# Shaping a minibinder against YbeY

Our target is the endoribonuclease YbeY from Spirochaetota, possibly a single domain of it: MQDKSISFDFESNKVEMFTKKNCKELLSIIEKIEYTINKLYKRKYQFSIYFVSSETIRNLNNQYRSKNEVTDVLSFSEIDLKYPLKFNAGNKKEFKNQNIAKYIGEIIICIDKIIERAEIEEDTIENTLVYMIFHSFLHLLGYTHDNEEEYKIIESKTYELLRRYISI

Our starting design is a 77-residue minibinder: MLYLSDDDYERLKEYARRYGELEPLVDAAREVLEARRRGRRARGEPRLALAILALRQADEGEPRAIERLRRMARRFA

Predicted structure:
């Protein structure tokens, strides 16, 4: 694999064709997300994005979350942190040690649900996808929304990433 | 369900013999099956669920399924 910190792939050629039809600038969007994250954190977090069918994400949601329903995104973190990593220059010992560990996890996306969400929220598919990737990325870093305070924190950080993304 | 079965593991070994670069994924799959026999949770199990999807696509003749498997194998190395 190249120097890129974010990789993405598809469950099948059918899913790939459908996703690219509905999001024609996918590669440049992912590259812009990567740049935004790397600039804010001043380091490269490695993770994967997989686009899957509605049936597949329902199966994963049921298998790992005990919810037999289609969802828009699932995140599977590979790191155990006591606390979420803050936006920061990457000079802390913990940061450097975690960066050497190479990989933080996977984000699984059902493009059908992203399209549905975009329609409900009256936004573009691209903007909805970018929001979901940033939000899911923060989940990989240990941010949660189990209470109102945590929810406000993850939302505030998601919008900080979005603002930087839009300014590029 | 997207569980790694004994049949999935045998098929993965067959692809590894034929195409190369899949040994880290075979090793990861073996660890999951061994942990499951002991009733323990195995690290990286959700990534193996994604590998099962790629195996199924390879069985159906998808042109890039083997390369998807190789990419997944590199993440287990």
């Amino acid at each position: 694999m190249q120097d890129k910190s974010i990789s993405f792939d598809f469950e099948s050629n059918k899913v790939e064709m459908f996703t690219k039809k509905n999001c024609k600038e996918l590669l440049s969007i992912i590259e812009k997300i990567e740049y935004t994250i790397n600039k804010l954190y001043k380091r490269k977090y490695q993770f994967s994005i997989y686009f899957v069918s509605s049936e597949t994400i329902r199966n994963l949601n049921n298998q790992y979350r005990s919810k037999n329903e289609v969802t828009d995104v699932l995140s599977f973190s590979e790191i155990d942190l006591k606390y979420p990593l803050k936006f920061n220059a990457g000079n802390k010992k913990e940061f450097k040690n975690q960066n050497i560990a190479k990989y933080i996890g996977e984000i699984i996306i059902c493009i059908d649900k992203i399209i549905e969400r975009a329609e409900i929220e009256e936004d573009t598919i691209e903007n909805t996808l970018v929001y979901m990737i940033f939000h899911s990325f923060l989940h990989l870093l240990g941010y949660t929304h189990d209470n109102e305070e945590e929810y406000k924190i993850i939302e505030s950080k998601t919008y900080e990433l979005l603002r930087r993304y839009i300014s590029i | 369900m997207l569980y790694l079965s004994d049949d999935d593991y045998e098929r993965l070994k067959e692809y590894a013999r034929r195409y190369g670069e899949l040994e880290p994924l075979v090793d990861a799959a073996r660890e999951v099956l061994e942990a499951r026999r002991r009733g323990r949770r195995a690290r990286g199990e959700p990534r193996l669920a994604l590998a099962i999807l790629a195996l199924r696509q390879a069985d159906e003749g998808e042109p890039r399924a083997i390369e998807r498997l190789r990419r997944m194998a590199r993440r287990f190395a």

The site on the target includes strands bearing acidic Asp9 and Glu106 alongside Tyr50, Val52, Phe76 and Ile108. Helices contribute Asn13, Glu16, Leu60, Gln63 and Tyr64, and loops add Glu11, Ser12, Glu78 and Tyr103. The binder meets it mainly with helices 3 and 4.

However plausible they look, all the structures and binding effects here are computed, not measured. Each step edits the parent, our best binder so far, and is compared with it.

## Step 1: E62H, R68Y, A77E

The binder's Glu62, in a loop, hydrogen-bonds to target Asn13. Its Arg68, in helix 4, forms salt bridges with target Asp9 and Glu16, while its Ala77 has no lasting contact.

According to the prediction, these edits make the binder worse at holding the target. No reliable pose emerges, so we cannot read new contacts. Losing the salt bridges is one possible cause, and we keep the parent.

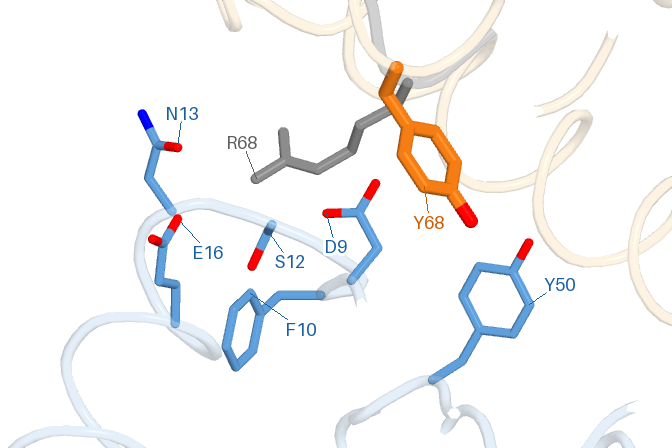
R68Y laid onto the parent's pose near target Asp9 and Glu16, with the old side chain gray, the new one orange and target residues blue. The close-ups each come from a single predicted structure, whose polar contacts are dashed; only those that persist from model to model count as bonds in the text.

## Step 2: Y3I, P46K, L50A

The binder's Tyr3, in a loop, rests against target Gln63. In helix 3, its Pro46 lies against target Tyr64 and Phe76, and its Leu50 against target Tyr50 and Ile108.

When we examine this trio, predicted binding is diminished. The variant cannot be placed with confidence. Shrinking a leucine and putting a charge among aromatic rings could both spoil hydrophobic packing.

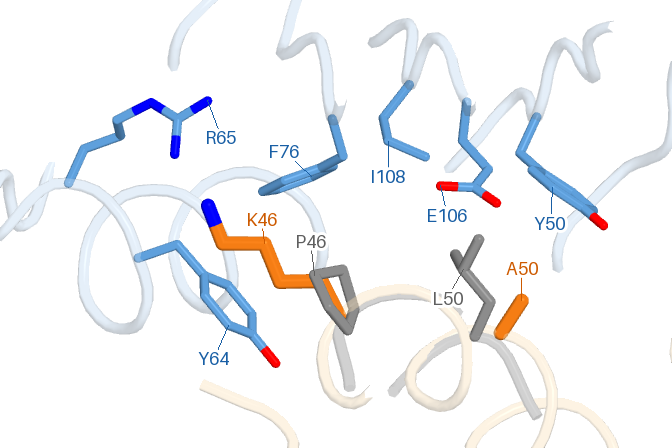
L50A and P46K laid onto the parent's pose, with target Tyr50, Tyr64, Phe76 and Ile108.

## Step 3: E62Y, R68K, R75E

Alongside Glu62 and Arg68, we change the binder's Arg75 in helix 4, which hydrogen-bonds to target Ser7, Ser48 and Tyr50 and leans on Tyr103.

These edits probably impair binding, and the pose is uncertain. Lysine keeps the charge at 68, though with fewer hydrogen-bond donors, while position 75 turns negative facing an acidic site. We cannot separate these effects.

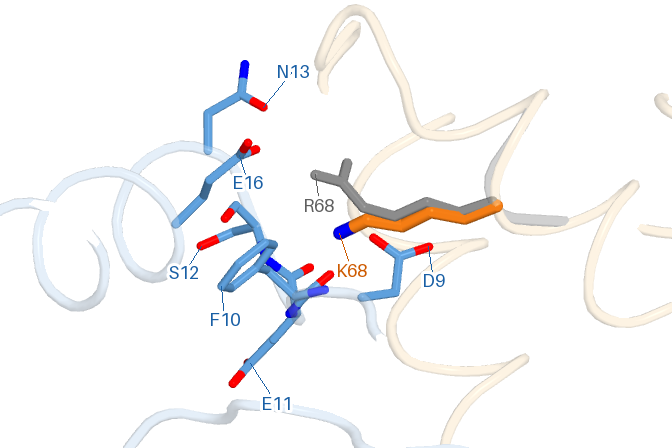
R68K laid onto the parent's pose, near target Asp9 and Glu16.

## Step 4: E62M, R68L, R75N

The same binder residues, which reach target Asn13, the Asp9–Glu16 pair and the Tyr50 region respectively, now all become neutral.

For holding the target, the forecast is unfavorable. Again no dependable pose appears. Removing two positive charges plausibly weakens attraction to the target's carboxylates, and our starting design remains the parent.

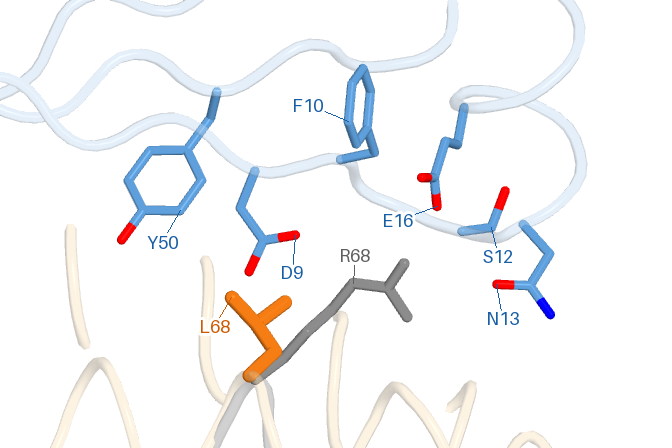
R68L laid onto the parent's pose, with target Asp9, Asn13 and Glu16.

## Step 5: R43N

The binder's Arg43 sits in the loop before helix 3 and only grazes target Glu78.

The R43N variant, set against the parent, is predicted to be a stronger binder. Asn43 nestles against target Gln63 and Tyr64, hydrogen-bonding to the backbone of the first and using its own backbone to bond to the second. A short amide seems to suit this edge, outweighing the loss of the bridge from binder Arg68 to target Asp9. We carry R43N forward.

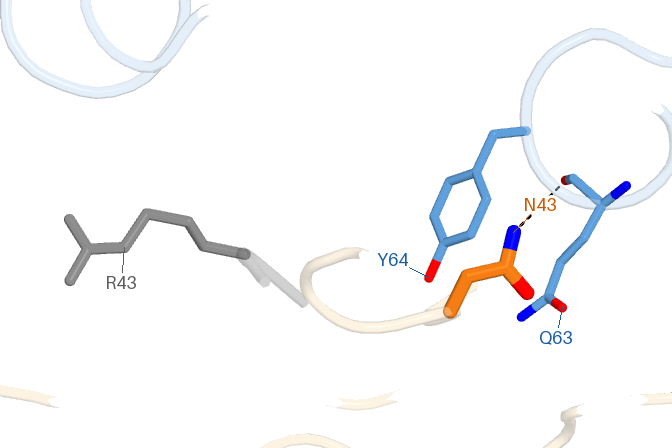
R43N with target Gln63 and Tyr64, the old binder laid onto the new pose.

## Step 6: Y3H, N43S, P63T

The binder's Tyr3 now just brushes target Gln63, and its Asn43 holds target Gln63 and Tyr64. Its Pro63, in helix 4, makes a backbone hydrogen bond to target Asn13.

The prediction has these edits loosening the binder's hold. Thr63 adds a hydrogen bond to target Asn13 and His3 stays marginal, but Ser43 has no steady partner. Serine may be too short to replace the amide, so Asn43 stays.

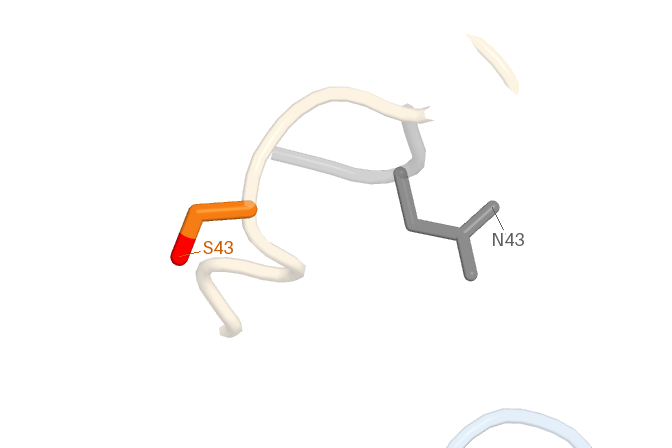
N43S, with the old binder laid onto the new pose and no target residue near enough to draw.

## Step 7: E45M, A49D, Q57E

All three lie in the binder's helix 3. Glu45 sits near the like charge of target Glu78, Ala49 skims target Leu60 and Tyr64, and Gln57 skims target Glu11 and Ser12.

Here predicted binding is greatly enhanced. Met45 makes a backbone hydrogen bond to target Tyr64, and Asp49 hydrogen-bonds to target Gln63 and Tyr64. Glu57 settles against target Ser12 and bonds to the backbone of Asn13. Turning glancing contacts into hydrogen bonds likely helps, as may relieving the repulsion. The three share the credit and enter the parent together.

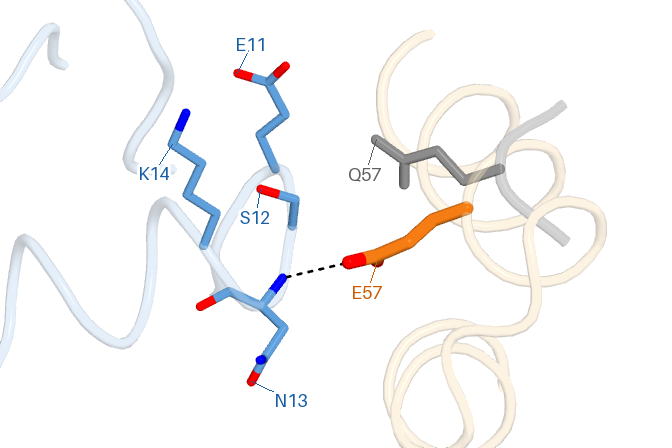
Q57E beside target Glu11, Ser12 and Asn13.

## Step 8: L2R, D49A, L50V

The binder's Leu2, in the opening loop, lies against target Asn59 and Leu60. Its Asp49 bonds to target Gln63 and Tyr64, and its Leu50 covers target Tyr50 and Val52.

This combination probably impairs binding severely. Val50 keeps both neighbors, but Arg2 finds no stable contact and Ala49 scarcely reaches the target. The lost hydrophobic contact and hydrogen bonds are the likelier causes. We leave these edits behind.

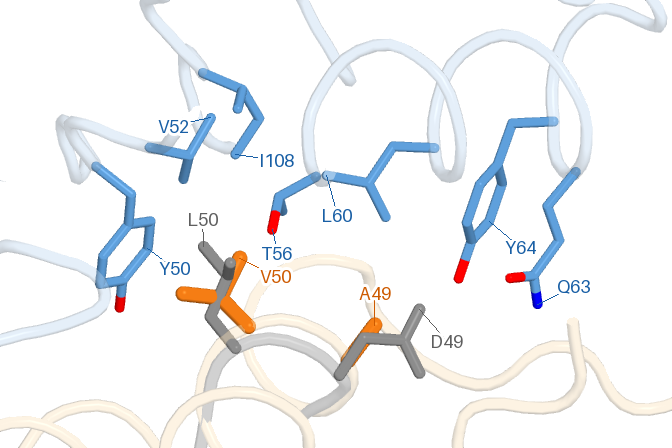
L50V and D49A, with target Tyr50, Val52, Gln63 and Tyr64.

## Step 9: R68Y

In this parent, the binder's Arg68 bridges target Asp9 and Glu16 and touches Ser12.

For R68Y alone, the computed verdict is strongly unfavorable, with no trustworthy pose. This single edit isolates the position. A neutral, rigid ring presumably cannot replace a long cation spanning two carboxylates, and Arg68 stays.

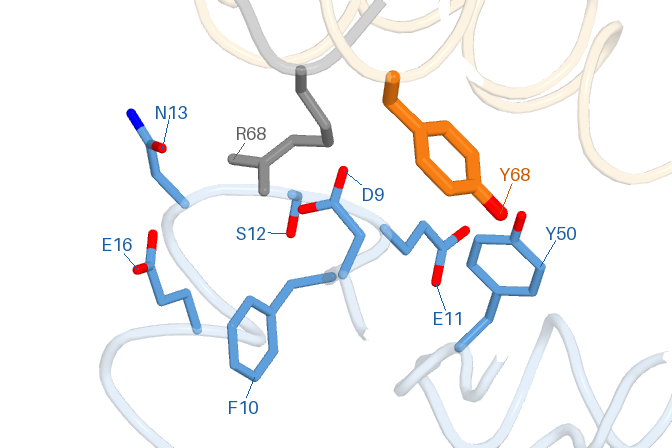
R68Y among target Asp9, Ser12 and Glu16.

## Step 10: L4P, M45E, R47T

The binder's Leu4, in a loop, has no regular partner, and its Met45 bonds through the backbone to target Tyr64. Its Arg47, in helix 3, forms salt bridges with target Glu78 and Glu106 and lies against Tyr50 and Tyr103.

Compared with the parent, this variant is expected to bind more strongly. Pro4 makes no steady contact, Glu45 rests on target Tyr64, and Thr47 hydrogen-bonds to target Tyr50 and Glu106. Binder Arg75 gains a salt bridge to target Glu78, so perhaps the smaller threonine lets it take over. All three edits go forward. The return of Glu45 suggests that methionine was not essential in step 7.

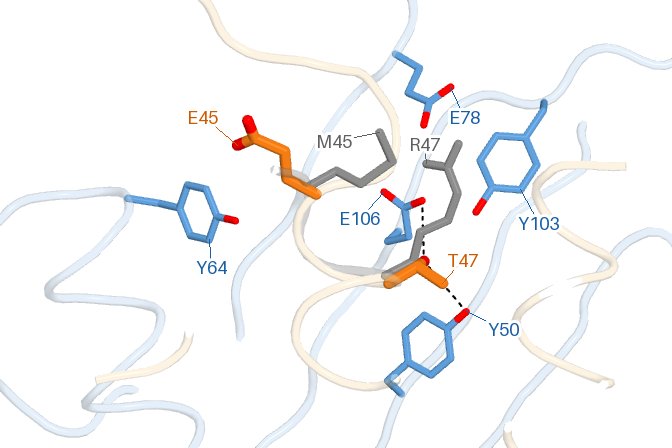
R47T and M45E, with target Tyr50, Tyr64, Glu78 and Glu106.

## Step 11: E45F, E62H, R68F

The binder's Glu45 touches target Tyr64, its Glu62 touches target Asn13, and its Arg68 still pairs with target Asp9 and Glu16.

According to the prediction, these edits make the binder far worse at holding the target. The model offers no convincing pose. As in step 9, an aromatic ring replaces Arg68, which could be explanation enough.

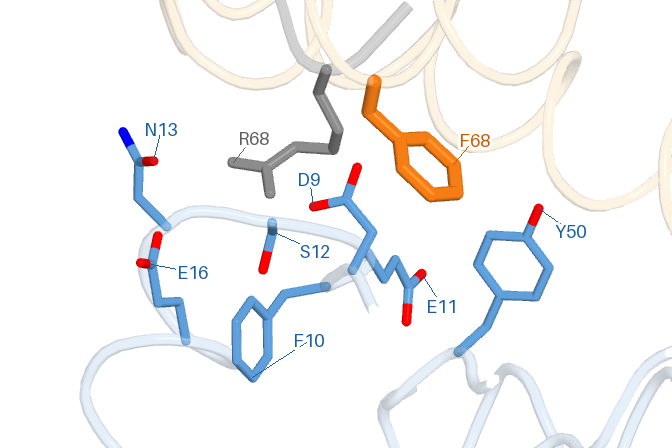
R68F near target Asp9, Ser12 and Glu16.

## Step 12: P46T, E57R, R68H

The binder's Pro46 sits against target Phe76 and Glu106, and its Glu57 bonds to the backbone of target Asn13. Arg68 and its two salt bridges are edited too.

Modelled binding is sharply diminished. Thr46 hydrogen-bonds to target Glu106 and Arg57 pairs with target Glu11, but His68 manages only a hydrogen bond to target Asp9. The new contacts apparently cannot repay what is lost, and the parent stands.

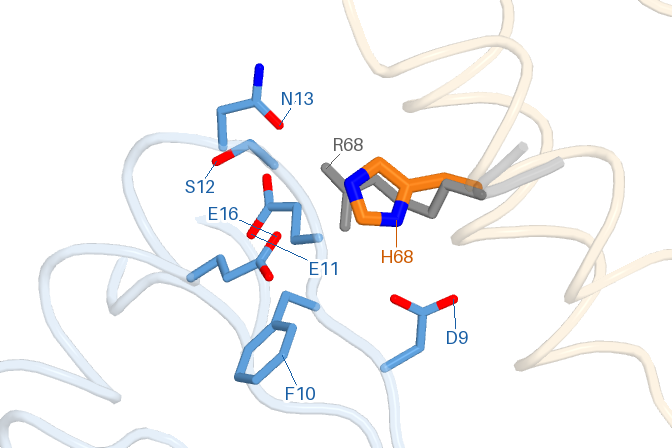
R68H with target Asp9, Ser12 and Glu16.

## Step 13: R75E

The binder's Arg75 now forms salt bridges with target Glu78 and Glu106 and leans on Tyr103.

R75E probably does great harm to binding. Glu75 hydrogen-bonds to target Ser48, but both bridges vanish, as does the bond from binder Thr47 to target Glu106. A negative charge is likely unwelcome beside two glutamates, so we keep arginine.

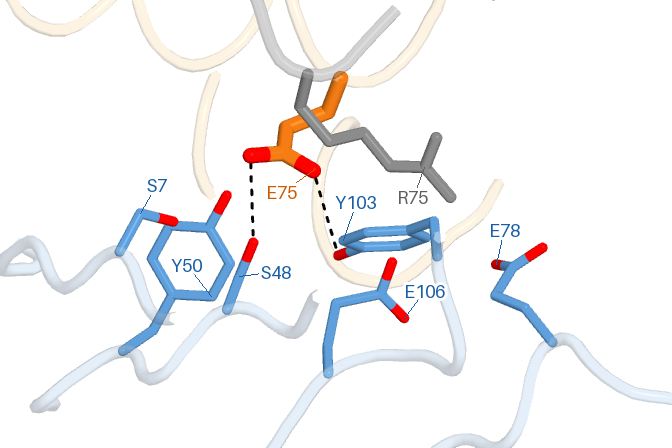
R75E with target Ser48, Glu78, Tyr103 and Glu106.

## Step 14: Y3M

The binder's Tyr3 makes only faint contact with target Gln63.

For Y3M, the prediction is essentially no effect. Met3 is just as peripheral, which suggests this side chain contributes little. The parent keeps its tyrosine.

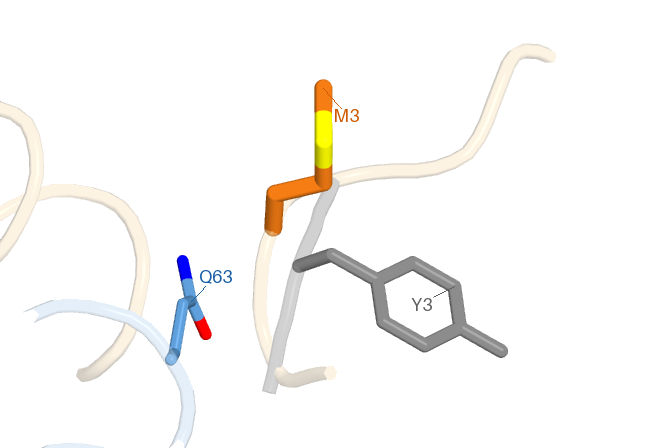
Y3M beside target Gln63.

## Step 15: E45L, E62R, R75Y

The binder's Glu45 meets target Tyr64, its Glu62 meets target Asn13, and its Arg75 bridges target Glu78 and Glu106.

Set against the parent, this variant is a much weaker binder in the prediction. Leu45 hardly reaches target Tyr64, and neither Arg62 nor Tyr75 keeps a steady contact. Losing the positive charge at 75 fits step 13, though the other edits may contribute.

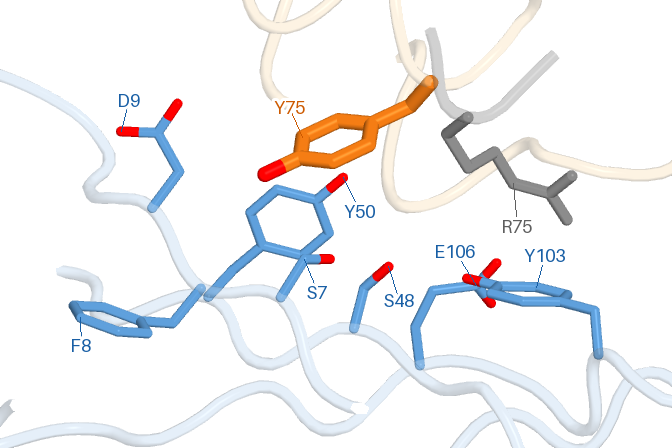
R75Y with target Ser48, Tyr50, Tyr103 and Glu106.

## What this target wants

The best design comes from step 10 and carries L4P, R43N, R47T, A49D and Q57E. Its modelled interface is confident, and it is predicted to bind far better than the start.

Here is its sequence: MLYPSDDDYERLKEYARRYGELEPLVDAAREVLEARRRGRRANGEPTLDLAILALREADEGEPRAIERLRRMARRFA

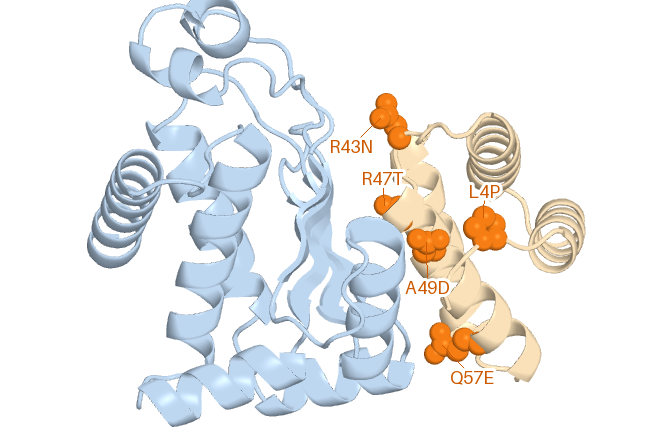
The final complex, with the target pale blue, the binder pale orange and side chains that differ from the start as orange spheres.

The predictions most clearly favor two arginines on the binder's helix 4: Arg68 for target Asp9 and Glu16, and Arg75 for target Glu78 and Glu106. Beside them, binder Arg71 also pairs with target Asp9.

Hydrophobic contacts come from binder Leu50 and Met72 on target Tyr50, Pro46 on target Phe76, and Leu2 on target Leu60, though none was tested alone.

Around these, the predictions favor polar side chains that reach a partner. Binder Asn43 helps on its own, although it ends up against target Glu78. Supported only in combinations are binder Thr47 for target Tyr50 and Glu106, Asp49 for target Tyr64, and Glu57 for the backbone of target Asn13. Binder position 3 accepts tyrosine or methionine about equally.

The predictions argue against stripping those hydrophobic and polar contacts and, above all, against an aromatic ring at binder position 68 or a negative charge at 75.